Scientist: The target is an ArsC family reductase from a Xanthomonadales bacterium: MKIFGIKNCDKIKKTILWCAQNQRMCYFHDYRVDGTDEELLNHFLKQHPLEELINKKSTTWRNLSDHEKSNLNKNLVINNPTLLIRPIVENNGEITIGFFPEKW

The starting antibody Fv, numbered sequentially along each chain, is: VH: QVQLVQSGAEVKKPGSSVKVSCKASGGTFKNTVLSWVRQAPGQGLEWMGGIIVRIGEKNYAQKFQGRVTITADESTSTAYMELSSLRSEDTAVYYCARYYNHSGQDAFWGQGTLVTVSS VL: DIVMTQSPDSLAVSLGERATINCKSSQSLSFDYLSYVELAWYQQKPGQPPKLLIYWSARRASGVPDRFSGSGSGTDFTLTISSLQAEDVAVYYCQQDENDIYTFGQGTKVEIK

Predicted structure:
């Protein structure tokens, strides 16, 4: 099971705790350390449209210009990974957007 | 395999500065969170600060704010720690340490660099 | 910064007996589970750099023997050595991470009785 996000995010810490409590083998991909490249984003986009990946409640989203919001694209996300919902979880090839342990 | 090799021991006078290097080999340097930890003789471990190499984000322990500067050079896979305004209580072994991803890989520590501050 | 307090400062244990080391954070984080995921244990032998034993409070690092286990809840965490071996004589440190600010406990020296 792969967990994608930012280490200090509360929902990421909650997901890692869930892994330990359920004795799951989990790997954590920290966007700030391991990166957010086009290959990774394309991997998510195979199952979810770009709009579904975006945390519109984030400060990063609120600070975008109206032009940037209207022209949301892969490069904007690659350059601003705090736009992404946390966690994103891949389990047995299925990608889940957000904390949904019932799906794991 | 990851290996961290630090610069050699230094003897410094009070009021001067020291810059310790930490060269990484093996693995991907850009995917590194690198910390600096010191240990005074007979004392415990003391975290000084660290850097997230990919984004250049630096974090410092409150005790060292204003005296420590941590940098990284991706082209040489080398991190640096500079400590200014040295005092005798800064005499310690200085370690660089790298945390690999959170998949259960071991943390990697350099061999340590002895910095002695004396008149 | 968070203060990590270990107890005891030193511990003498007979070969084959259980050693127990405690670590307590000075402040609660935003949520109790945050301490769980940001807690690590290190072993340091004389003249050597520290070695990671446990991360995420309870998960053994690669190559660490089964006799080492970590546990804990809230702000209170424990490292247990179930059957002390001669090579386990060392100083043990807990470490906590709060928003990429790291703090070590003062250390616990483990000796053979």
């Amino acid at each position: 099971m792969k967990i994608f996000g930012i280490k200090n995010c509360d929902k990421i810490k909650k997901t890692i705790l869930w892994c330990a409590q359920n004795q799951r083998m989990c790997y954590f991909h920290d966007y700030r350390v391991d990166g957010t490249d086009e290959e990774l984003l394309n991997h998510f986009l195979k199952q979810h449209p770009l709009e579904e990946l975006i945390n519109k409640k984030s400060t990063t989203w609120r600070n975008l210009s109206d032009h940037e919001k209207s022209n949301l694209n892969k490069n904007l996300v690659i350059n601003n990974p705090t736009l992404l919902i946390r966690p994103i979880v891949e389990n047995n090839g299925e990608i889940t957007i957000g904390f949904f342990p019932e799906k794991w | 395999q990851v290996q961290l090799v630090q610069s050699g021991a230094e003897v410094k006078k009070p009021g001067s500065s020291v810059k310790v290097s930490c060269k990484a080999s093996g693995g991907t340097f850009k995917n590194t969170v690198l910390s600096w930890v010191r240990q005074a003789p007979g004392q415990g471990l003391e975290w000084m600060g660290g850097i997230i190499v990919r984004i250049g984000e630096k974090n410092y322990a409150q005790k060292f704010q204003g005296r420590v500067t941590i940098t990284a050079d991706e082209s040489t896979s080398t991190a640096y720690m500079e400590l200014s305004s040295l005092r005798s209580e800064d005499t310690a072994v200085y370690y660089c340490a790298r945390y690999y991803n959170h998949s259960g890989q071991d943390a990697f520590w350099g061999q340590g660099t002895l910095v002695t501050v004396s008149s | 910064d968070i203060v990590m307090t270990q107890s005891p400062d030193s511990l003498a244990v007979s070969l084959g007996e259980r050693a127990t080391i405690n670590c307590k954070s000075s402040q609660s984080l935003s949520f109790d589970y945050l301490s769980y995921v940001e807690l690590a244990w290190y072993q340091q032998k004389p003249g050597q750099p520290p070695k990671l034993l446990i991360y995420w409070s309870a998960r053994r690092a690669s190559g660490v023997p089964d006799r080492f286990s970590g546990s804990g809840s809230g702000t209170d965490f424990t490292l247990t050595i179930s059957s002390l071996q001669a090579e386990d004589v060392a100083v043990y440190y807990c470490q906590q991470d709060e928003n990429d600010i790291y703090t070590f406990g003062q250390g616990t020296k483990v000796e053979i009785k």

How does it sit?

Colleague: All structures and binding effects here are computed, not measured. Heavy-chain CDR-H2 covers target R32 through G35, while CDR-H3 meets target K7, Y27 and F28. Light-chain CDR-L1 lies along the target helix bearing K13, I16, L17 and A20. Light-chain D97 and D100 form salt bridges with target K7, and D100 also pairs with target R32.

Scientist: What happens with heavy-chain R54F plus light-chain Y36L and R59Y?

Colleague: A large predicted loss. Heavy-chain R54 hydrogen-bonds to the backbone of target V33 and D34, which phenylalanine's side chain cannot do. However, the variant has no reliable placement, so blame is uncertain.

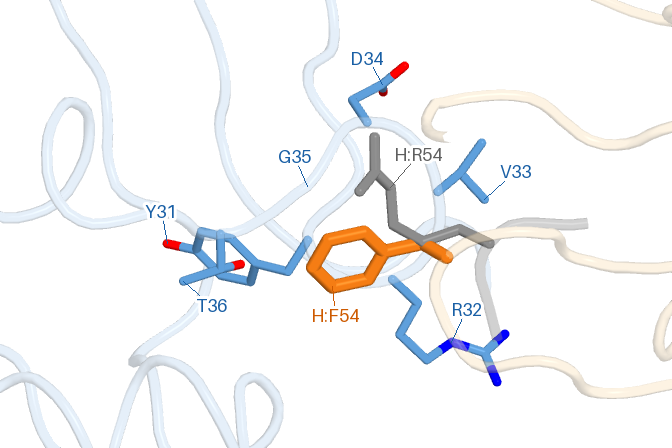
Heavy-chain R54F near target R32 through G35, with the old side chain gray, the new one orange and target residues blue. In every panel, a dashed line is a polar contact in that particular model; a bond that most other predictions lack is treated as absent in the text.

Scientist: And heavy-chain I52V with light-chain Y36T and R59P?

Colleague: Computed binding goes down sharply, leaving the pose uncertain. Smaller side chains may loosen heavy-chain 52 against target R32 and V33, and light-chain 36 against target L17 and A20. Proline also cannot donate light-chain R59's hydrogen bond to the target C26 backbone.

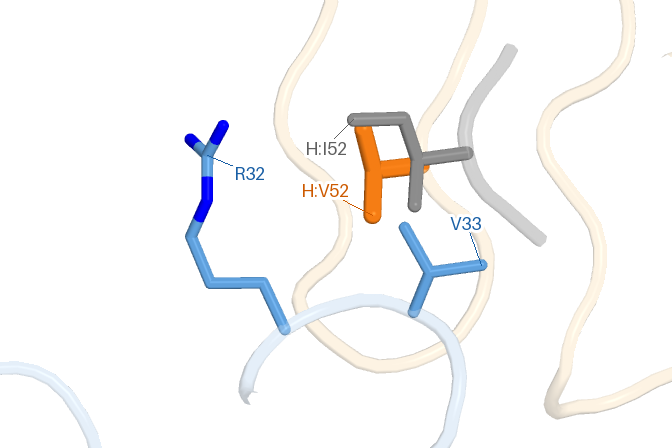
Heavy-chain I52V beside target R32 and V33.

Scientist: How about heavy-chain E57R with light-chain Y36K and D100N?

Colleague: That is computed to be strongly unfavorable, with no dependable pose. It removes acids paired with target R32 and K7 and adds positive charge facing a basic surface, a plausible combined cause.

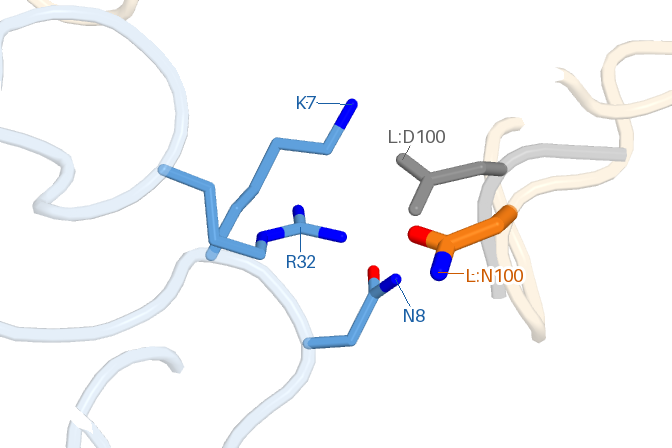
Light-chain D100N, overlaid on the parent pose, near target K7, N8 and R32.

Scientist: What about heavy-chain N101T and H102E with light-chain Y36F?

Colleague: A predicted gain, so this becomes the parent sequence. Heavy-chain H102 rests against target K7 and F28; glutamate instead forms a salt bridge with target K2 and a hydrogen bond to H29, despite the nearby acid D34. Heavy-chain T101 only grazes the target, and light-chain F36 keeps tyrosine's contacts. The new polar bonds may explain the gain, though no edit is isolated.

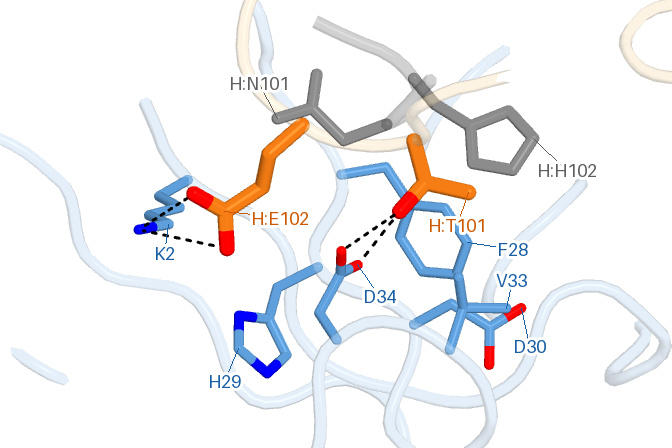
Heavy-chain H102E and N101T near target K2, F28, H29 and D34, with the old binder overlaid on the new pose.

Scientist: Suppose we take heavy-chain T101N and E102S with light-chain Y33K?

Colleague: Computed binding falls steeply. Heavy-chain S102 touches target F28 and D30 but loses the bonds to K2 and H29. Light-chain Y33 lies against target D10, K13, K14 and L17, whereas lysine makes no lasting contact, perhaps repelled by those lysines. Either change could contribute.

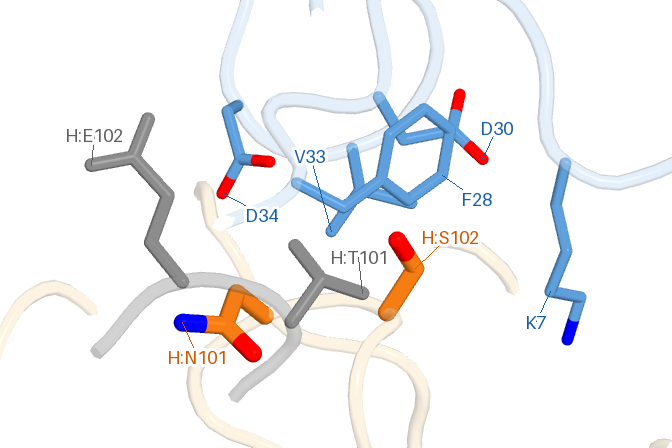
Heavy-chain E102S and T101N near target F28, D30 and D34, with the old binder overlaid on the new pose.

Scientist: And heavy-chain N31F, I55F and E102Y?

Colleague: The predicted loss is large, and the placement unreliable. Tyrosine gives up the salt bridge with target K2, while the phenylalanines may crowd target D34 and R32.

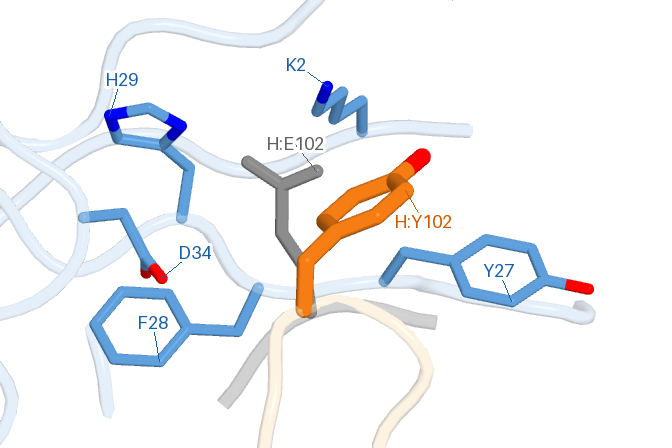
Heavy-chain E102Y, overlaid on the parent pose, near target K2, H29 and D34.

Scientist: What does light-chain R59Y do alone?

Colleague: Computed binding goes up, and the edit joins the parent sequence. Arginine's hydrogen bond to the target C26 backbone gives way to bonds with the backbone of target C19, A20 and R24, plus contact against A20. Tyrosine's ring and hydroxyl seem to suit this helix end, even though light-chain Y33 loses some contacts. The first variant's loss therefore probably comes from its other edits.

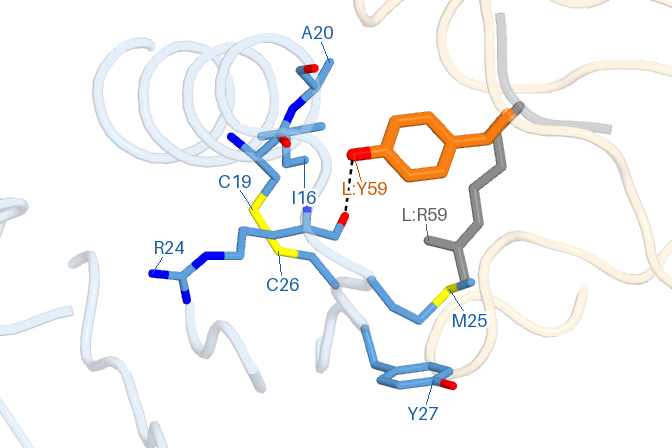
Light-chain R59Y among target C19, A20, R24 and C26.

Scientist: What about heavy-chain G104T?

Colleague: Computed binding is essentially unchanged. Neither residue holds a contact with the target, and only minor shifts occur elsewhere. The parent sequence keeps glycine.

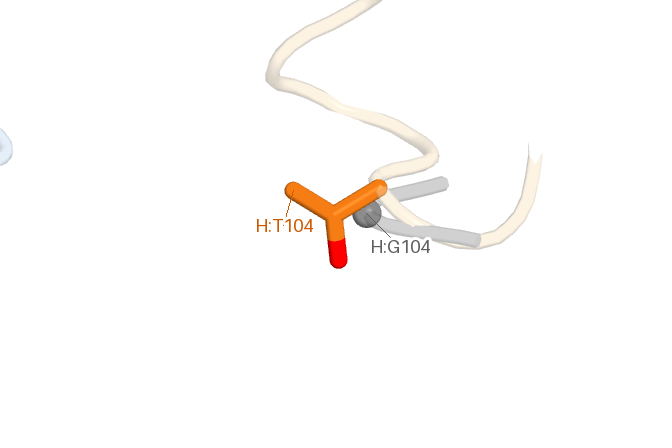
Heavy-chain G104T, with no target residue close enough to draw.

Scientist: And heavy-chain E57M with light-chain V37Y and Y59D?

Colleague: A large predicted loss, without a trustworthy pose. Aspartate is probably too short to replace light-chain Y59's backbone bonds, and tyrosine may not fit where light-chain V37 nestles against target K13, I16 and L17.

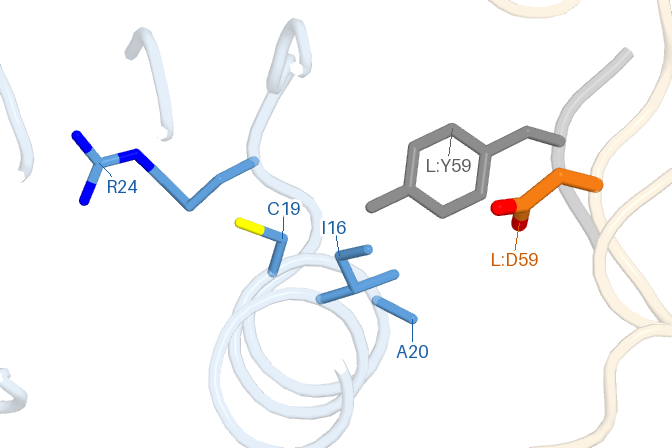
Light-chain Y59D near target C19, A20 and R24.

Scientist: How does heavy-chain E57Y fare?

Colleague: It is computed to be neutral and is not kept. In this parent sequence the glutamate only brushes target R32, so tyrosine's lack of contact apparently costs little.

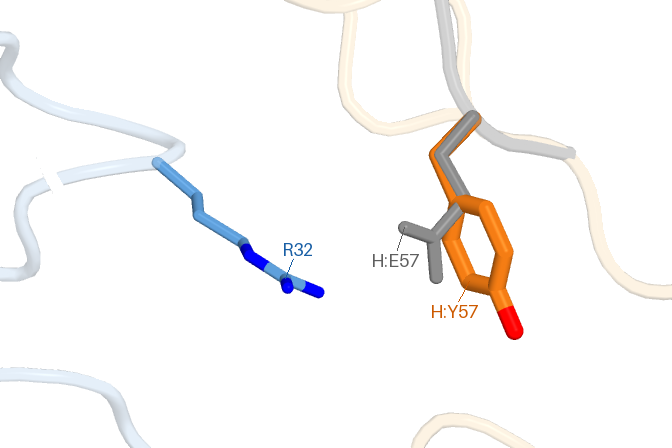
Heavy-chain E57Y near target R32.

Scientist: What about heavy-chain I52Y and E57K with light-chain W56V?

Colleague: Computed binding drops a long way, and the pose becomes doubtful. Tyrosine may crowd target R32 and V33, lysine may repel that arginine, and valine is much smaller than light-chain W56, which covers target I16 and F28. These effects cannot be separated.

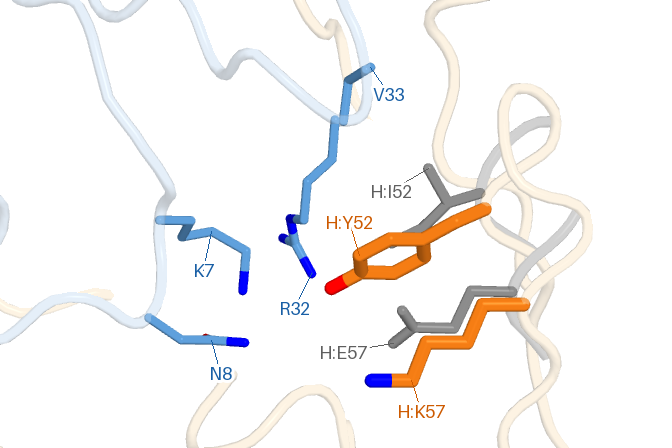
Heavy-chain I52Y and E57K, overlaid on the parent pose, near target R32 and V33.

Scientist: And heavy-chain I52S by itself?

Colleague: That edit alone is computed to be strongly unfavorable, with no reliable placement. Isoleucine presses against target R32 and V33, and small, polar serine probably leaves a gap. Together with the valine and tyrosine variants, this suggests a need for a closely fitted hydrophobic side chain.

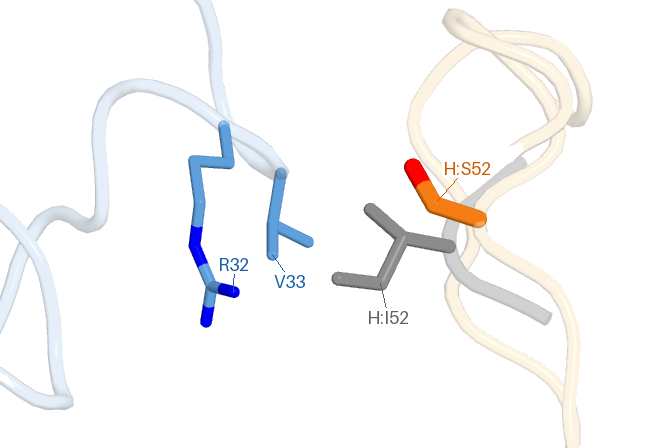
Heavy-chain I52S, overlaid on the parent pose, beside target R32 and V33.

Scientist: What comes of heavy-chain V33F with light-chain F36G and Y59W?

Colleague: A large predicted loss. Heavy-chain F33 only skims target V33, which valine contacts well, and light-chain G36 abandons target L17 and A20. Light-chain W59 touches target C19, A20 and M25 but lacks tyrosine's backbone hydrogen bonds. Bulk apparently cannot replace fit, though the blame may be shared.

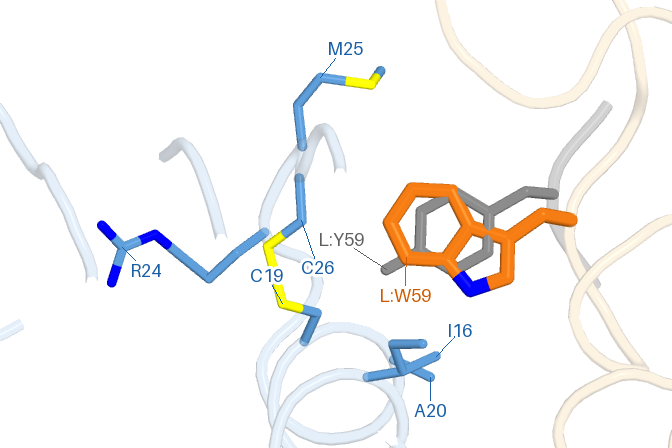
Light-chain Y59W near target C19, A20, R24 and M25.

Scientist: And light-chain L29H, Y33E and E38L?

Colleague: The combination is computed to be favorable and becomes the parent sequence. Light-chain 38 trades a salt bridge with target K13 for contact with target K7, and light-chain Y102 gains a hydrogen bond to that lysine. Light-chain 33 lets go of target L17, while 29 stays out of contact. Leucine may suit K7's hydrocarbon stem, but the contacts do not fully explain the gain.

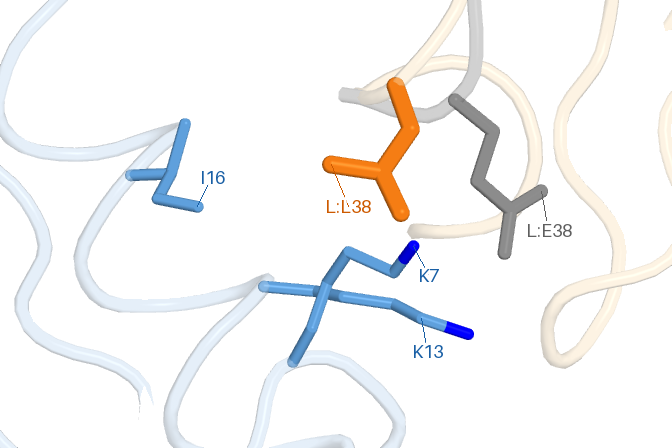
Light-chain E38L near target K7, K13 and I16.

Scientist: What about light-chain N99L?

Colleague: No real predicted change, so asparagine stays. Both residues lean on target N8, suggesting that this contact does not require a polar side chain.

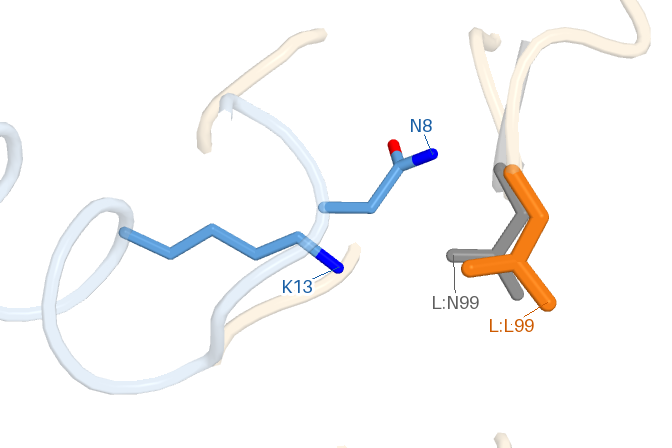
Light-chain N99L near target N8 and K13.

Scientist: And heavy-chain K30Y?

Colleague: Computed binding holds about level. Either residue scarcely reaches target V33, although heavy-chain R54 loses contact with target R32. The edit is not retained.

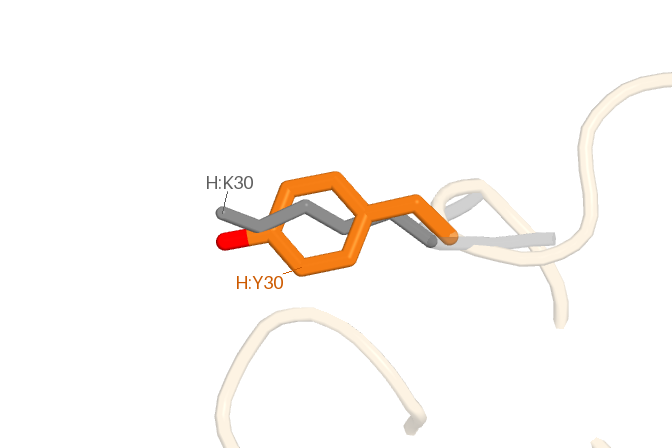
Heavy-chain K30Y, with no target residue close enough to draw.

Scientist: How about heavy-chain Q105M?

Colleague: It is computed to be neutral, and the parent sequence stands. Glutamine only grazes target F28 and methionine makes no lasting contact, so little seems at stake.

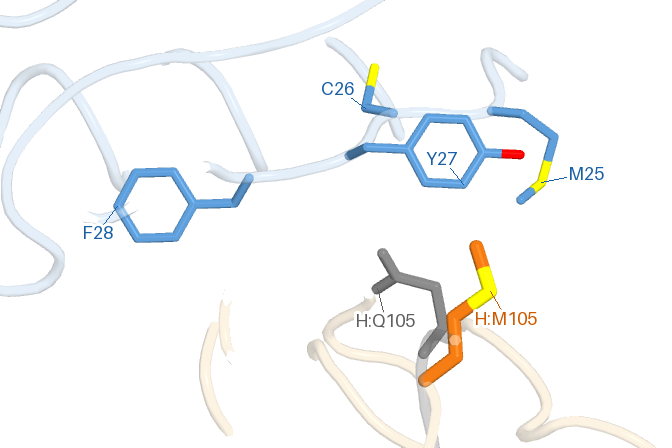
Heavy-chain Q105M near target Y27 and F28.

Scientist: Which design is best overall?

Colleague: The one carrying heavy-chain N101T and H102E with light-chain L29H, Y33E, Y36F, E38L and R59Y. It has a confidently modelled interface and a large predicted gain over the start: VH: QVQLVQSGAEVKKPGSSVKVSCKASGGTFKNTVLSWVRQAPGQGLEWMGGIIVRIGEKNYAQKFQGRVTITADESTSTAYMELSSLRSEDTAVYYCARYYTESGQDAFWGQGTLVTVSS VL: DIVMTQSPDSLAVSLGERATINCKSSQSHSFDELSFVLLAWYQQKPGQPPKLLIYWSAYRASGVPDRFSGSGSGTDFTLTISSLQAEDVAVYYCQQDENDIYTFGQGTKVEIK

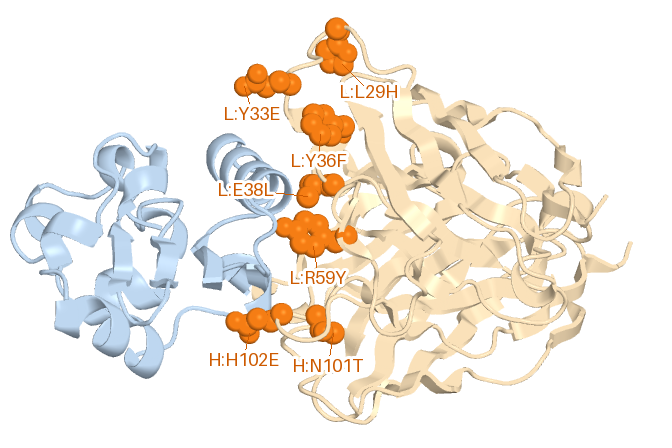
The final complex, with the target pale blue, the binder pale orange and side chains that differ from the start as orange spheres.

Scientist: So what does this target want from a binder?

Colleague: The predictions most clearly favor isoleucine at heavy-chain 52, against target R32 and V33, and tyrosine at light-chain 59, bonding to the backbone around target A20. Both rest on single edits.

Evidence from combined edits and contacts is less direct. It favors acids facing the target's basic residues: heavy-chain E102 at K2, light-chain D97 at K7, and light-chain D100 at K7 and R32. It also favors heavy-chain R54 for backbone hydrogen bonds, heavy-chain V33 against target V33, and hydrophobic light-chain F36, V37 and W56 over target I16, L17 and F28.

The predictions argue against removing those acids, adding positive charge near the target's lysines and arginine, and shrinking or enlarging well-fitted hydrophobic residues. Heavy-chain 30, 57, 104 and 105 and light-chain 99 tolerate the single edits tried, but offer no predicted gain.